Antibody variants against a Campylobacter HMA domain-containing protein

The target is an HMA domain-containing protein from Campylobacter, possibly a single domain of it: MKKFNLKNLDCANCAAQIEANVAKLDGVNSVSVNFLTTTMKIDFDENRRDEIIEKIKQVIKKLEPDTILEV

The starting antibody Fv, with its heavy chain (HC) and light chain (LC) each numbered sequentially, is: VH: QVHLVQSGAEVKEPGSSVTVSCKASGGNAPLQHFSWVRQAPGQGLEWMGGIIMFLGEATSAQRFQGRVTFTADESTTTVYMDLSSLRSDDTAVYYCAREEVSFGRSPSSSSRFYAASWGQGTLVTVSS VL: EIVMTQSPATLSLSSGERATLSCRASRSVGHYLAWYQQKPGQAPRLLIYDAGKRATGFSARFAGSGSGTEFTLTISSLQSEDSAIYYCQQQYSPLKYTFGQGTKVEIK

In silico complex, binder last:
Amino acid sequence: MKKFNLKNLDCANCAAQIEANVAKLDGVNSVSVNFLTTTMKIDFDENRRDEIIEKIKQVIKKLEPDTILEV
Amino acid sequence: QVHLVQSGAEVKEPGSSVTVSCKASGGNAPLQHFSWVRQAPGQGLEWMGGIIMFLGEATSAQRFQGRVTFTADESTTTVYMDLSSLRSDDTAVYYCAREEVSFGRSPSSSSRFYAASWGQGTLVTVSS
Amino acid sequence: EIVMTQSPATLSLSSGERATLSCRASRSVGHYLAWYQQKPGQAPRLLIYDAGKRATGFSARFAGSGSGTEFTLTISSLQSEDSAIYYCQQQYSPLKYTFGQGTKVEIK
Repeated sequence: MKKFNLKNLDCANCAAQIEANVAKLDGVNSVSVNFLTTTMKIDFDENRRDEIIEKIKQVIKKLEPDTILEV
Repeated sequence: QVHLVQSGAEVKEPGSSVTVSCKASGGNAPLQHFSWVRQAPGQGLEWMGGIIMFLGEATSAQRFQGRVTFTADESTTTVYMDLSSLRSDDTAVYYCAREEVSFGRSPSSSSRFYAASWGQGTLVTVSS
Repeated sequence: EIVMTQSPATLSLSSGERATLSCRASRSVGHYLAWYQQKPGQAPRLLIYDAGKRATGFSARFAGSGSGTEFTLTISSLQSEDSAIYYCQQQYSPLKYTFGQGTKVEIK
């Protein structure tokens, strides 16, 4: 389980949309986005880390362009 | 209002392939999630797989892996299902559906997608 | 794979009666369950999501309930336009959705 901070995450609906879309990515086993702590907890295939992190950044950019995944 | 318009009915020979298209119009979602569902005559609904249009991320149900491919054309907002090595038990109506998210009510509740809008269906008949 | 089992297969009732449809999951799906209505010759139509939230355009006569492995769709005061096949679908496994086999509701 990895934990990442989501800089500038400022709405609960935005957190829910990021969570729902990341959960559908191939190689993501589980994810939760906590709006109150602005964190993503995620379990994913570590052999595909760079690919999956890039896809997560693409999801965030499309949904909330001001939110930054701090890797 | 989301509208899904599918390509017309097809009659196919065993061993051939079919492509069904599904053009979406309306709606403003930045990421668009589509499911494909089929229904053989007199039978229930069977989920085949889905695709996230912007990402091109596709998943197929295990029983169709190796025979089905899902693709998208973002410029026309169209998704495609390609099913190969057709056999008579592939005769069915094939539906595309656009998924919408239902948000969880608390931090411990996960959001989920469900098929809120459906295309009209495409009958594919595989000759016996 | 999560197997969804619906009962009964066919429910034949008079207009005005209460219809009760069951859906059972082979393992817990929490509250991540949808119901669809399909009339002859038409595409399925989303009726209930999240086990109990009614989709836009459906009367309060339709109510969903349940969690875990046991779910119920109730149609109070059955009307002729409610004749259809009803399918449940689990949404717990977002990449491996499955449907029940359907319950046909018909008016005598």

All structures and binding effects described here come from computation, and none has been measured.

Problem: Describe the change in predicted affinity resulting from isoleucine in place of HC His33, aspartate in place of HC Glu57 and leucine in place of HC Phe103.

Solution: Predicted affinity falls. In the starting design, His33 hydrogen-bonds to target Asn21, Glu57 reaches target Lys55 and the Asp26 backbone, and Phe103 rests on target Asn13, Ala16 and Gln17. The candidate cannot be placed reliably on the target, and the loss cannot be traced to one substitution. The starting design remains the incumbent, the best so far.

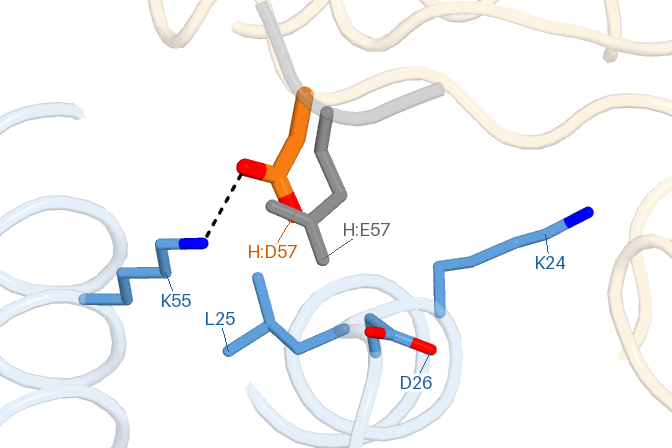
Aspartate (orange) in place of HC Glu57 (gray), with target Lys24, Leu25, Asp26 and Lys55 (blue). Each close-up shows one of several predicted models, with close polar atoms joined by dashes; the text goes by what most predictions agree on, which may be fewer bonds.

Problem: I would be grateful to learn whether a candidate with glutamine in place of HC Pro30, valine in place of HC Glu99 and arginine in place of HC Ser111 is expected to keep, gain or lose binding.

Solution: It is likely to lose binding, and is set aside. In the incumbent, Pro30 lies against target Lys62 and Leu63, Glu99 forms a salt bridge with target Lys24, and Ser111 meets target Ala20. Valine cannot pair with a charge and arginine may crowd Ala20, but without a dependable model of the complex these remain guesses.

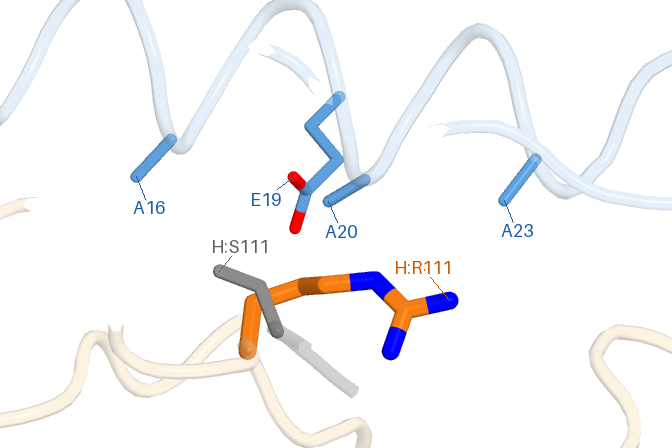
Arginine in place of HC Ser111, overlaid on the incumbent's pose, with target Ala16, Glu19, Ala20 and Ala23.

Problem: A candidate with threonine in place of HC Leu31, tryptophan in place of HC Leu55 and tyrosine in place of HC Ser111 is predicted to bind about as well as the incumbent. True or false?

Solution: False; it is predicted to bind worse. Leu31 normally nestles among target Asn21, Val59, Lys62 and Leu63, while Leu55 touches target Gln58 and Ser111 target Ala20. Threonine offers less nonpolar surface and the aromatic rings need more room, but the candidate's placement is too uncertain to show which matters. It is dropped.

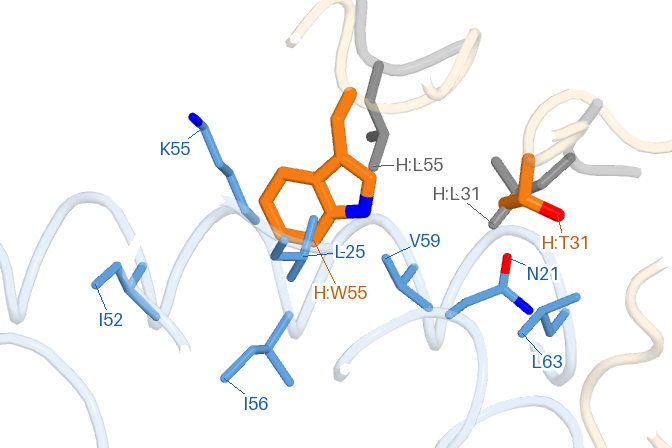
Tryptophan in place of HC Leu55 and threonine in place of HC Leu31, overlaid on the incumbent's pose, with target residues including Asn21, Lys55, Val59 and Leu63.

Problem: Describe the change in predicted affinity resulting from phenylalanine in place of LC Tyr97.

Solution: Predicted affinity holds steady. Either ring in this CDR-L3 position only grazes target Lys24, so the hydroxyl appears to contribute little at this stage. A new salt bridge between HC Glu74 and target Lys62 brings no clear advantage, and tyrosine stays.

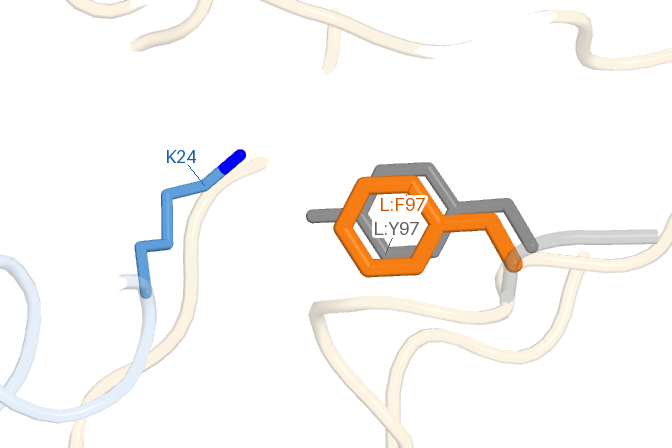
Phenylalanine in place of LC Tyr97, with target Lys24.

Problem: Is a candidate with valine in place of HC Pro30, phenylalanine in place of HC Leu31 and glycine in place of HC Ser109 expected to keep, gain or lose binding?

Solution: It is likely to keep it. CDR-H1 loosens its hold: Val30 merely brushes target Lys62, and Phe31 retains only target Leu63. Position 109 stays marginal beside target Glu19. New contacts may compensate, as HC Ile52 meets target Lys24, HC Phe54 reaches target Val59 and HC Glu74 pairs with target Lys62. The incumbent stands.

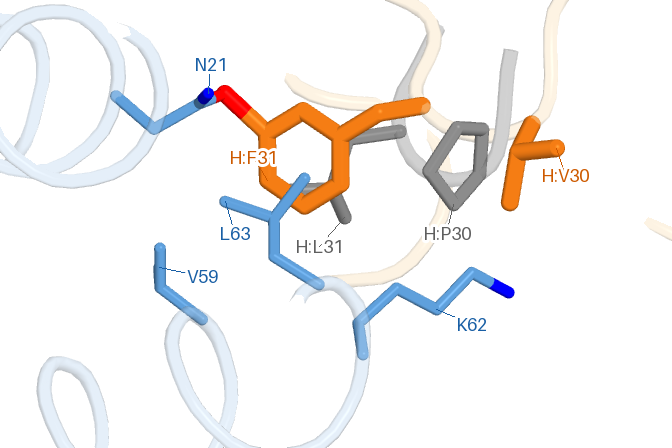
Phenylalanine in place of HC Leu31 and valine in place of HC Pro30, with target Asn21, Val59, Lys62 and Leu63.

Problem: A candidate with methionine in place of HC Ile52 matches the incumbent in predicted binding. True or false?

Solution: False; it is predicted to bind better. Isoleucine in this CDR-H2 position scarcely reaches target Lys24, whereas methionine settles against both Lys24 and Leu25. HC Phe54 also picks up target Gln58. The longer, unbranched side chain probably spans a gap that isoleucine leaves open. This candidate becomes the incumbent.

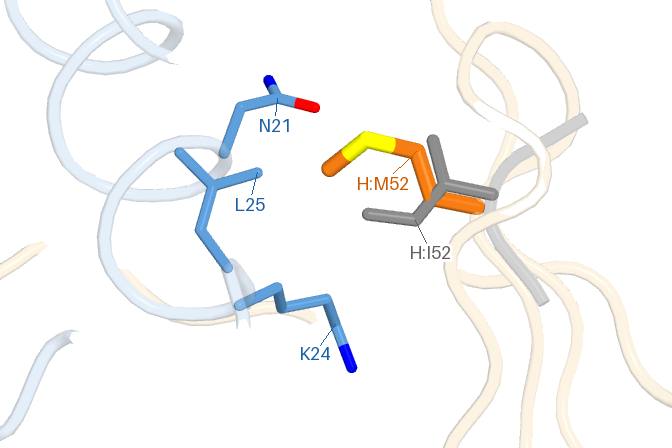
Methionine in place of HC Ile52, with target Asn21, Lys24 and Leu25.

Problem: Describe the change in predicted affinity resulting from isoleucine in place of HC His33 alone.

Solution: Predicted affinity falls sharply, and no trustworthy bound arrangement emerges. Histidine both hydrogen-bonds to target Asn21 and leans on target Lys24. Isoleucine has no polar side-chain atom to offer Asn21, and its branched shape differs from the flat ring. The same substitution may have contributed to the first candidate's loss. His33 is retained.

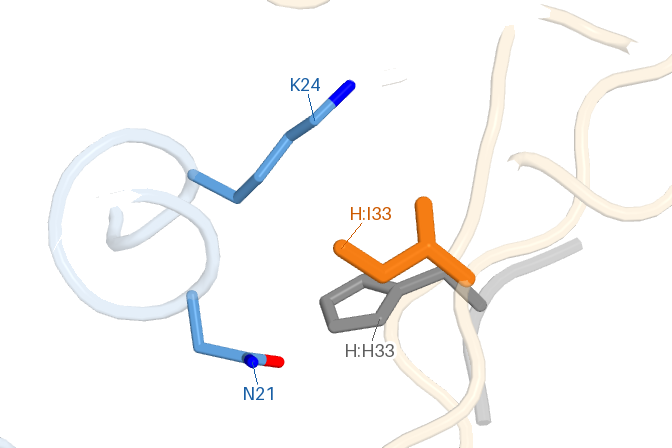
Isoleucine in place of HC His33, with target Asn21 and Lys24.

Problem: I would be grateful to learn whether aspartate in place of HC Phe54 is expected to preserve, strengthen or weaken binding.

Solution: It is likely to preserve it. The ring covers target Gln58 and Lys62, while aspartate hardly reaches Lys62. HC Pro30 also lets go of target Lys62, and HC Met52 of target Leu25. The contacts do not explain why these losses cost so little, and the incumbent is unchanged.

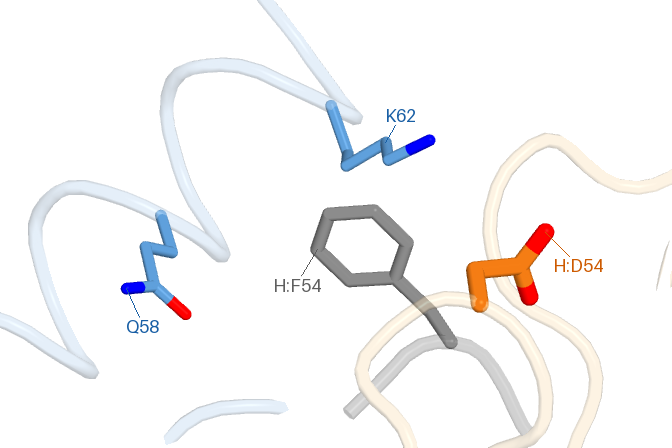
Aspartate in place of HC Phe54, with target Gln58 and Lys62.

Problem: A candidate with tyrosine in place of HC Glu57, glutamine in place of HC Glu99 and leucine in place of HC Ser109 is predicted to bind about as well as the incumbent. True or false?

Solution: False; it is predicted to bind far worse and has no reliable pose. In the incumbent, Glu57 and Glu99 form salt bridges with target Lys55 and Lys24 respectively, while Ser109 only skims target Glu19. Removing both negative charges is a plausible cause, although neither is tested alone. The candidate is discarded.

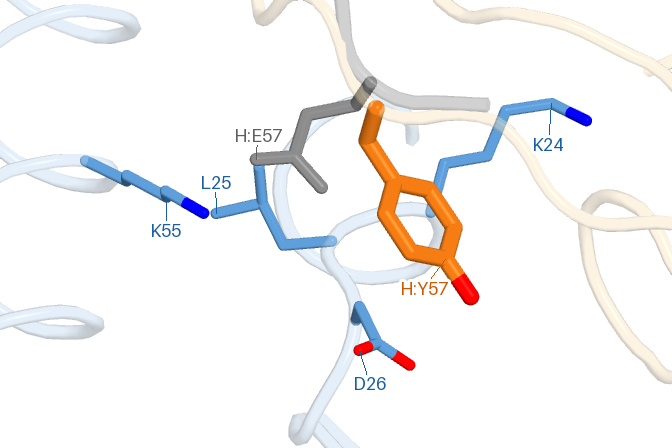
Tyrosine in place of HC Glu57, overlaid on the incumbent's pose, with target Lys24, Leu25, Asp26 and Lys55.

Problem: Describe the change in predicted affinity resulting from tryptophan in place of HC Pro30, leucine in place of HC Met52 and asparagine in place of LC Leu95.

Solution: Predicted affinity falls. Trp30 trades target Lys62 for Gln17 and Leu63, and Asn95 exchanges packing against target Lys24 for a hydrogen bond to its backbone. Leu52 gives up target Lys24 and Leu25 and just grazes Asn21. That fits the idea that methionine's reach matters, though all three changes may contribute. None is kept.

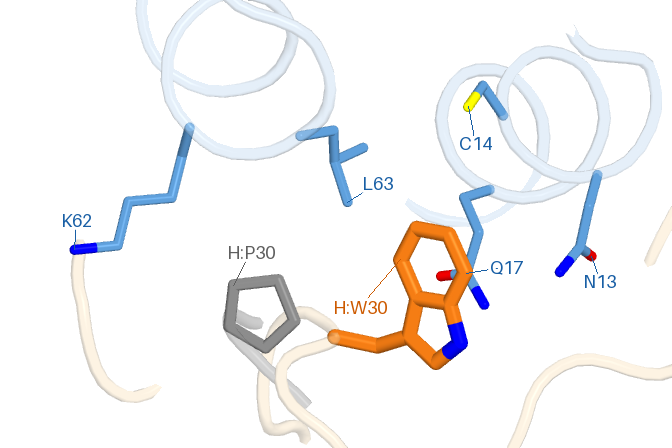
Tryptophan in place of HC Pro30, with target Asn13, Cys14, Gln17, Lys62 and Leu63.

Problem: Is a candidate with only aspartate in place of HC Glu57 expected to keep, gain or lose binding?

Solution: It is likely to gain a great deal, and becomes the incumbent. Aspartate preserves the salt bridge with target Lys55 while adding contact with target Leu25 and a hydrogen bond to the Asp26 backbone. Nearby, HC Met52 reaches target Val59, HC Leu55 meets target Lys55 and HC Thr59 hydrogen-bonds to target Asp26, although HC Val101 slips off target Ala20.

Carrying the same charge on a shorter side chain probably lets CDR-H2 sit more snugly. The first candidate also had this substitution, but with two others and without Met52, so a poor combination can contain a useful change.

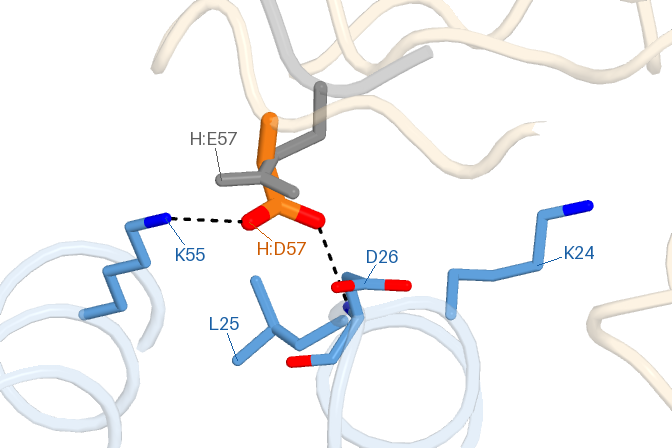
Aspartate in place of HC Glu57, with target Lys24, Leu25, Asp26 and Lys55.

Problem: A candidate with tryptophan in place of HC Leu31, serine in place of HC Phe54 and isoleucine in place of HC Thr59 matches the incumbent in predicted binding. True or false?

Solution: False; it is predicted to bind far worse. Trp31 keeps leucine's partners and adds target Val59, which HC Met52 loses. Ser54 leaves target Gln58 and scarcely meets Lys62, and Ile59 puts a nonpolar group against target Asp26 where threonine made a hydrogen bond. Since aspartate was tolerated at position 54 earlier, suspicion leans toward the other two substitutions. HC Glu74 pairs with target Lys62 without rescuing the candidate, which is dropped.

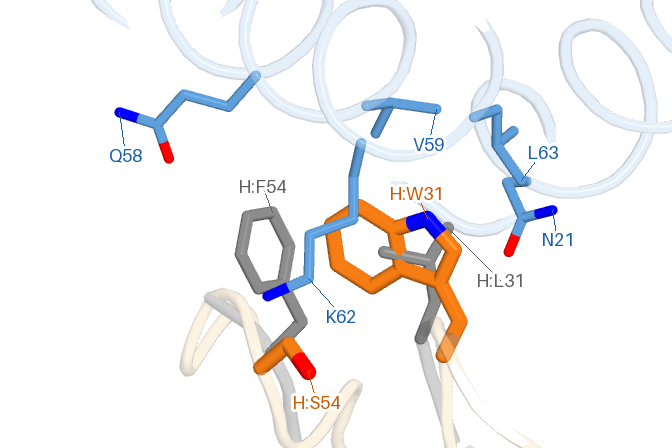
Tryptophan in place of HC Leu31 and serine in place of HC Phe54, with target Asn21, Gln58, Val59, Lys62 and Leu63.

Problem: Describe the change in predicted affinity resulting from histidine in place of HC Leu31, tryptophan in place of HC Phe54 and methionine in place of LC Leu95.

Solution: Predicted affinity falls steeply. His31 retains only target Leu63, while Trp54 leaves target Gln58 and spreads over Asn21, Val59 and Lys62. Met95 moves from target Lys24 to Asp26 and Gly27. HC Met52 shifts from target Val59 to Lys24, and HC Leu55 loses target Lys55. Together the changes seem to unsettle the fit of CDR-H2, so the incumbent stays.

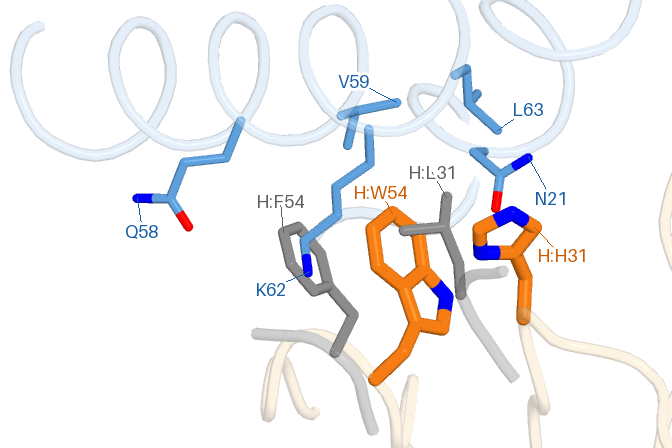
Tryptophan in place of HC Phe54 and histidine in place of HC Leu31, with target Asn21, Gln58, Val59, Lys62 and Leu63.

Problem: I would be grateful to learn whether a candidate with phenylalanine in place of HC Val101, leucine in place of HC Ala115 and alanine in place of LC Lys96 is expected to keep, gain or lose binding.

Solution: It is likely to gain binding. Valine in CDR-H3 only brushes target Gln17 and Ala20, whereas phenylalanine lies across Ala16, Gln17 and Ala20, a helix face whose small alanines leave room for a ring. LC Leu95 also gains target Leu25. Positions 115 and 96 have no lasting target contact before or after, so Phe101 is the likeliest contributor, though indirect effects remain possible. All three pass into the new incumbent.

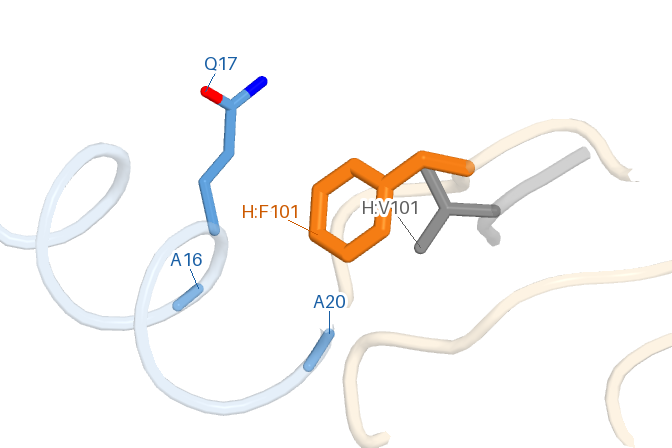
Phenylalanine in place of HC Val101, with target Ala16, Gln17 and Ala20.

Problem: A candidate with tyrosine in place of LC Gln91 is predicted to bind about as well as the incumbent. True or false?

Solution: True; predicted binding is about equal. Neither residue consistently touches the target. LC Pro94 gains a backbone hydrogen bond with target Lys24 while HC Phe103 loses target Gln17, shifts that may cancel. Glutamine stays.

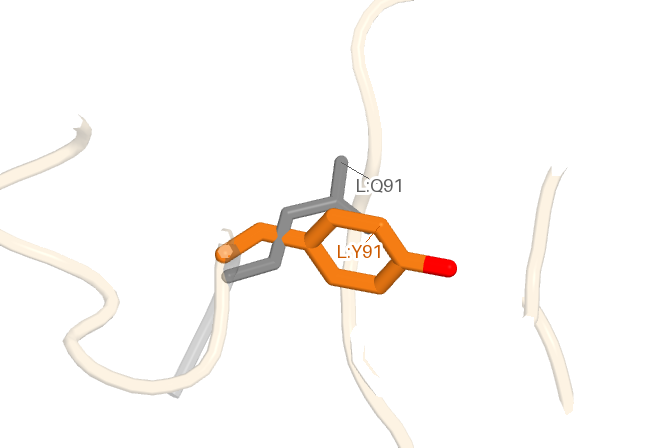
Tyrosine in place of LC Gln91, with no target residue near enough to show.

Problem: Describe the change in predicted affinity resulting from serine in place of LC Gly52.

Solution: Predicted affinity holds steady. This CDR-L2 position makes no sustained contact with either residue in place, so the added hydroxyl presumably finds no partner on the target. Glycine is retained.

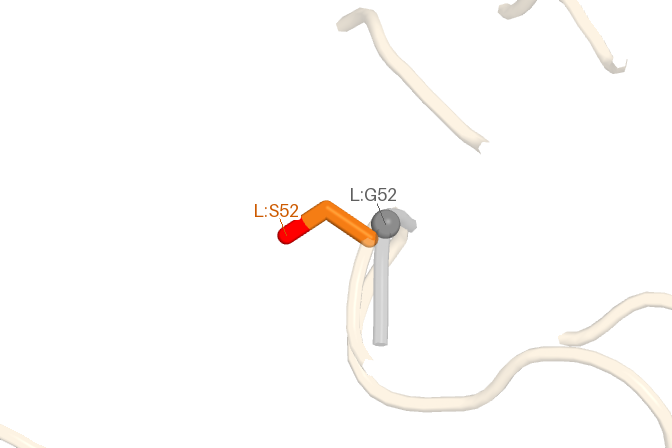
Serine in place of LC Gly52, with no target residue near enough to show.

The best design overall carries HC Met52, Asp57, Phe101 and Leu115 with LC Ala96. It has a confidently modelled interface and is predicted to bind far better than the starting antibody: VH: QVHLVQSGAEVKEPGSSVTVSCKASGGNAPLQHFSWVRQAPGQGLEWMGGIMMFLGDATSAQRFQGRVTFTADESTTTVYMDLSSLRSDDTAVYYCAREEFSFGRSPSSSSRFYLASWGQGTLVTVSS VL: EIVMTQSPATLSLSSGERATLSCRASRSVGHYLAWYQQKPGQAPRLLIYDAGKRATGFSARFAGSGSGTEFTLTISSLQSEDSAIYYCQQQYSPLAYTFGQGTKVEIK

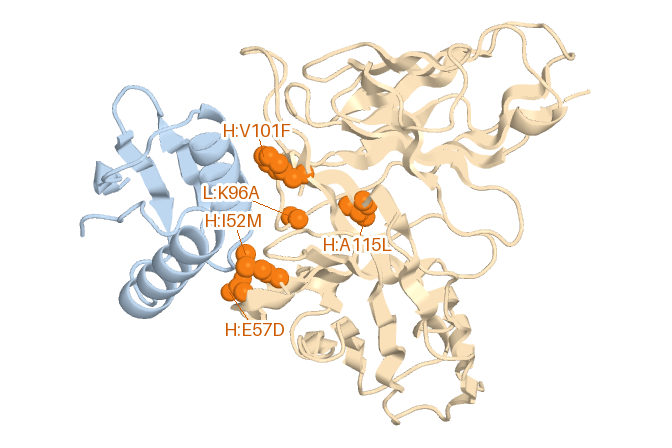
The final complex, with the target in pale blue, the antibody in pale orange and side chains that differ from the start as orange spheres.

For this target, the predictions favor a polar core around its Asn21 and Lys24. HC His33 hydrogen-bonds to the asparagine, while HC Glu99 and LC Tyr97 engage the lysine through a salt bridge and a hydrogen bond. At target Leu25, Asp26 and Lys55, they favor a long, flexible nonpolar side chain at HC 52, a short acid at HC 57 and a hydrogen-bonding residue such as threonine at HC 59.

Nonpolar packing surrounds these anchors. HC Phe101, Phe103 and Phe113 cover the target helix from Asn13 to Lys24, LC Leu95 rests on target Lys24 and Leu25, and HC Leu31 meets target Asn21, Lys62 and Leu63. HC 54 appears more forgiving, and single changes at LC 52 and 91 offer little.

The predictions argue most directly against isoleucine at HC 33. With less certainty, because the substitutions come in groups, they also discourage removing the acids that face target Lys24 and Lys55, placing a nonpolar side chain against target Asp26, and crowding HC 30, 31, 54 or 55 with tryptophan.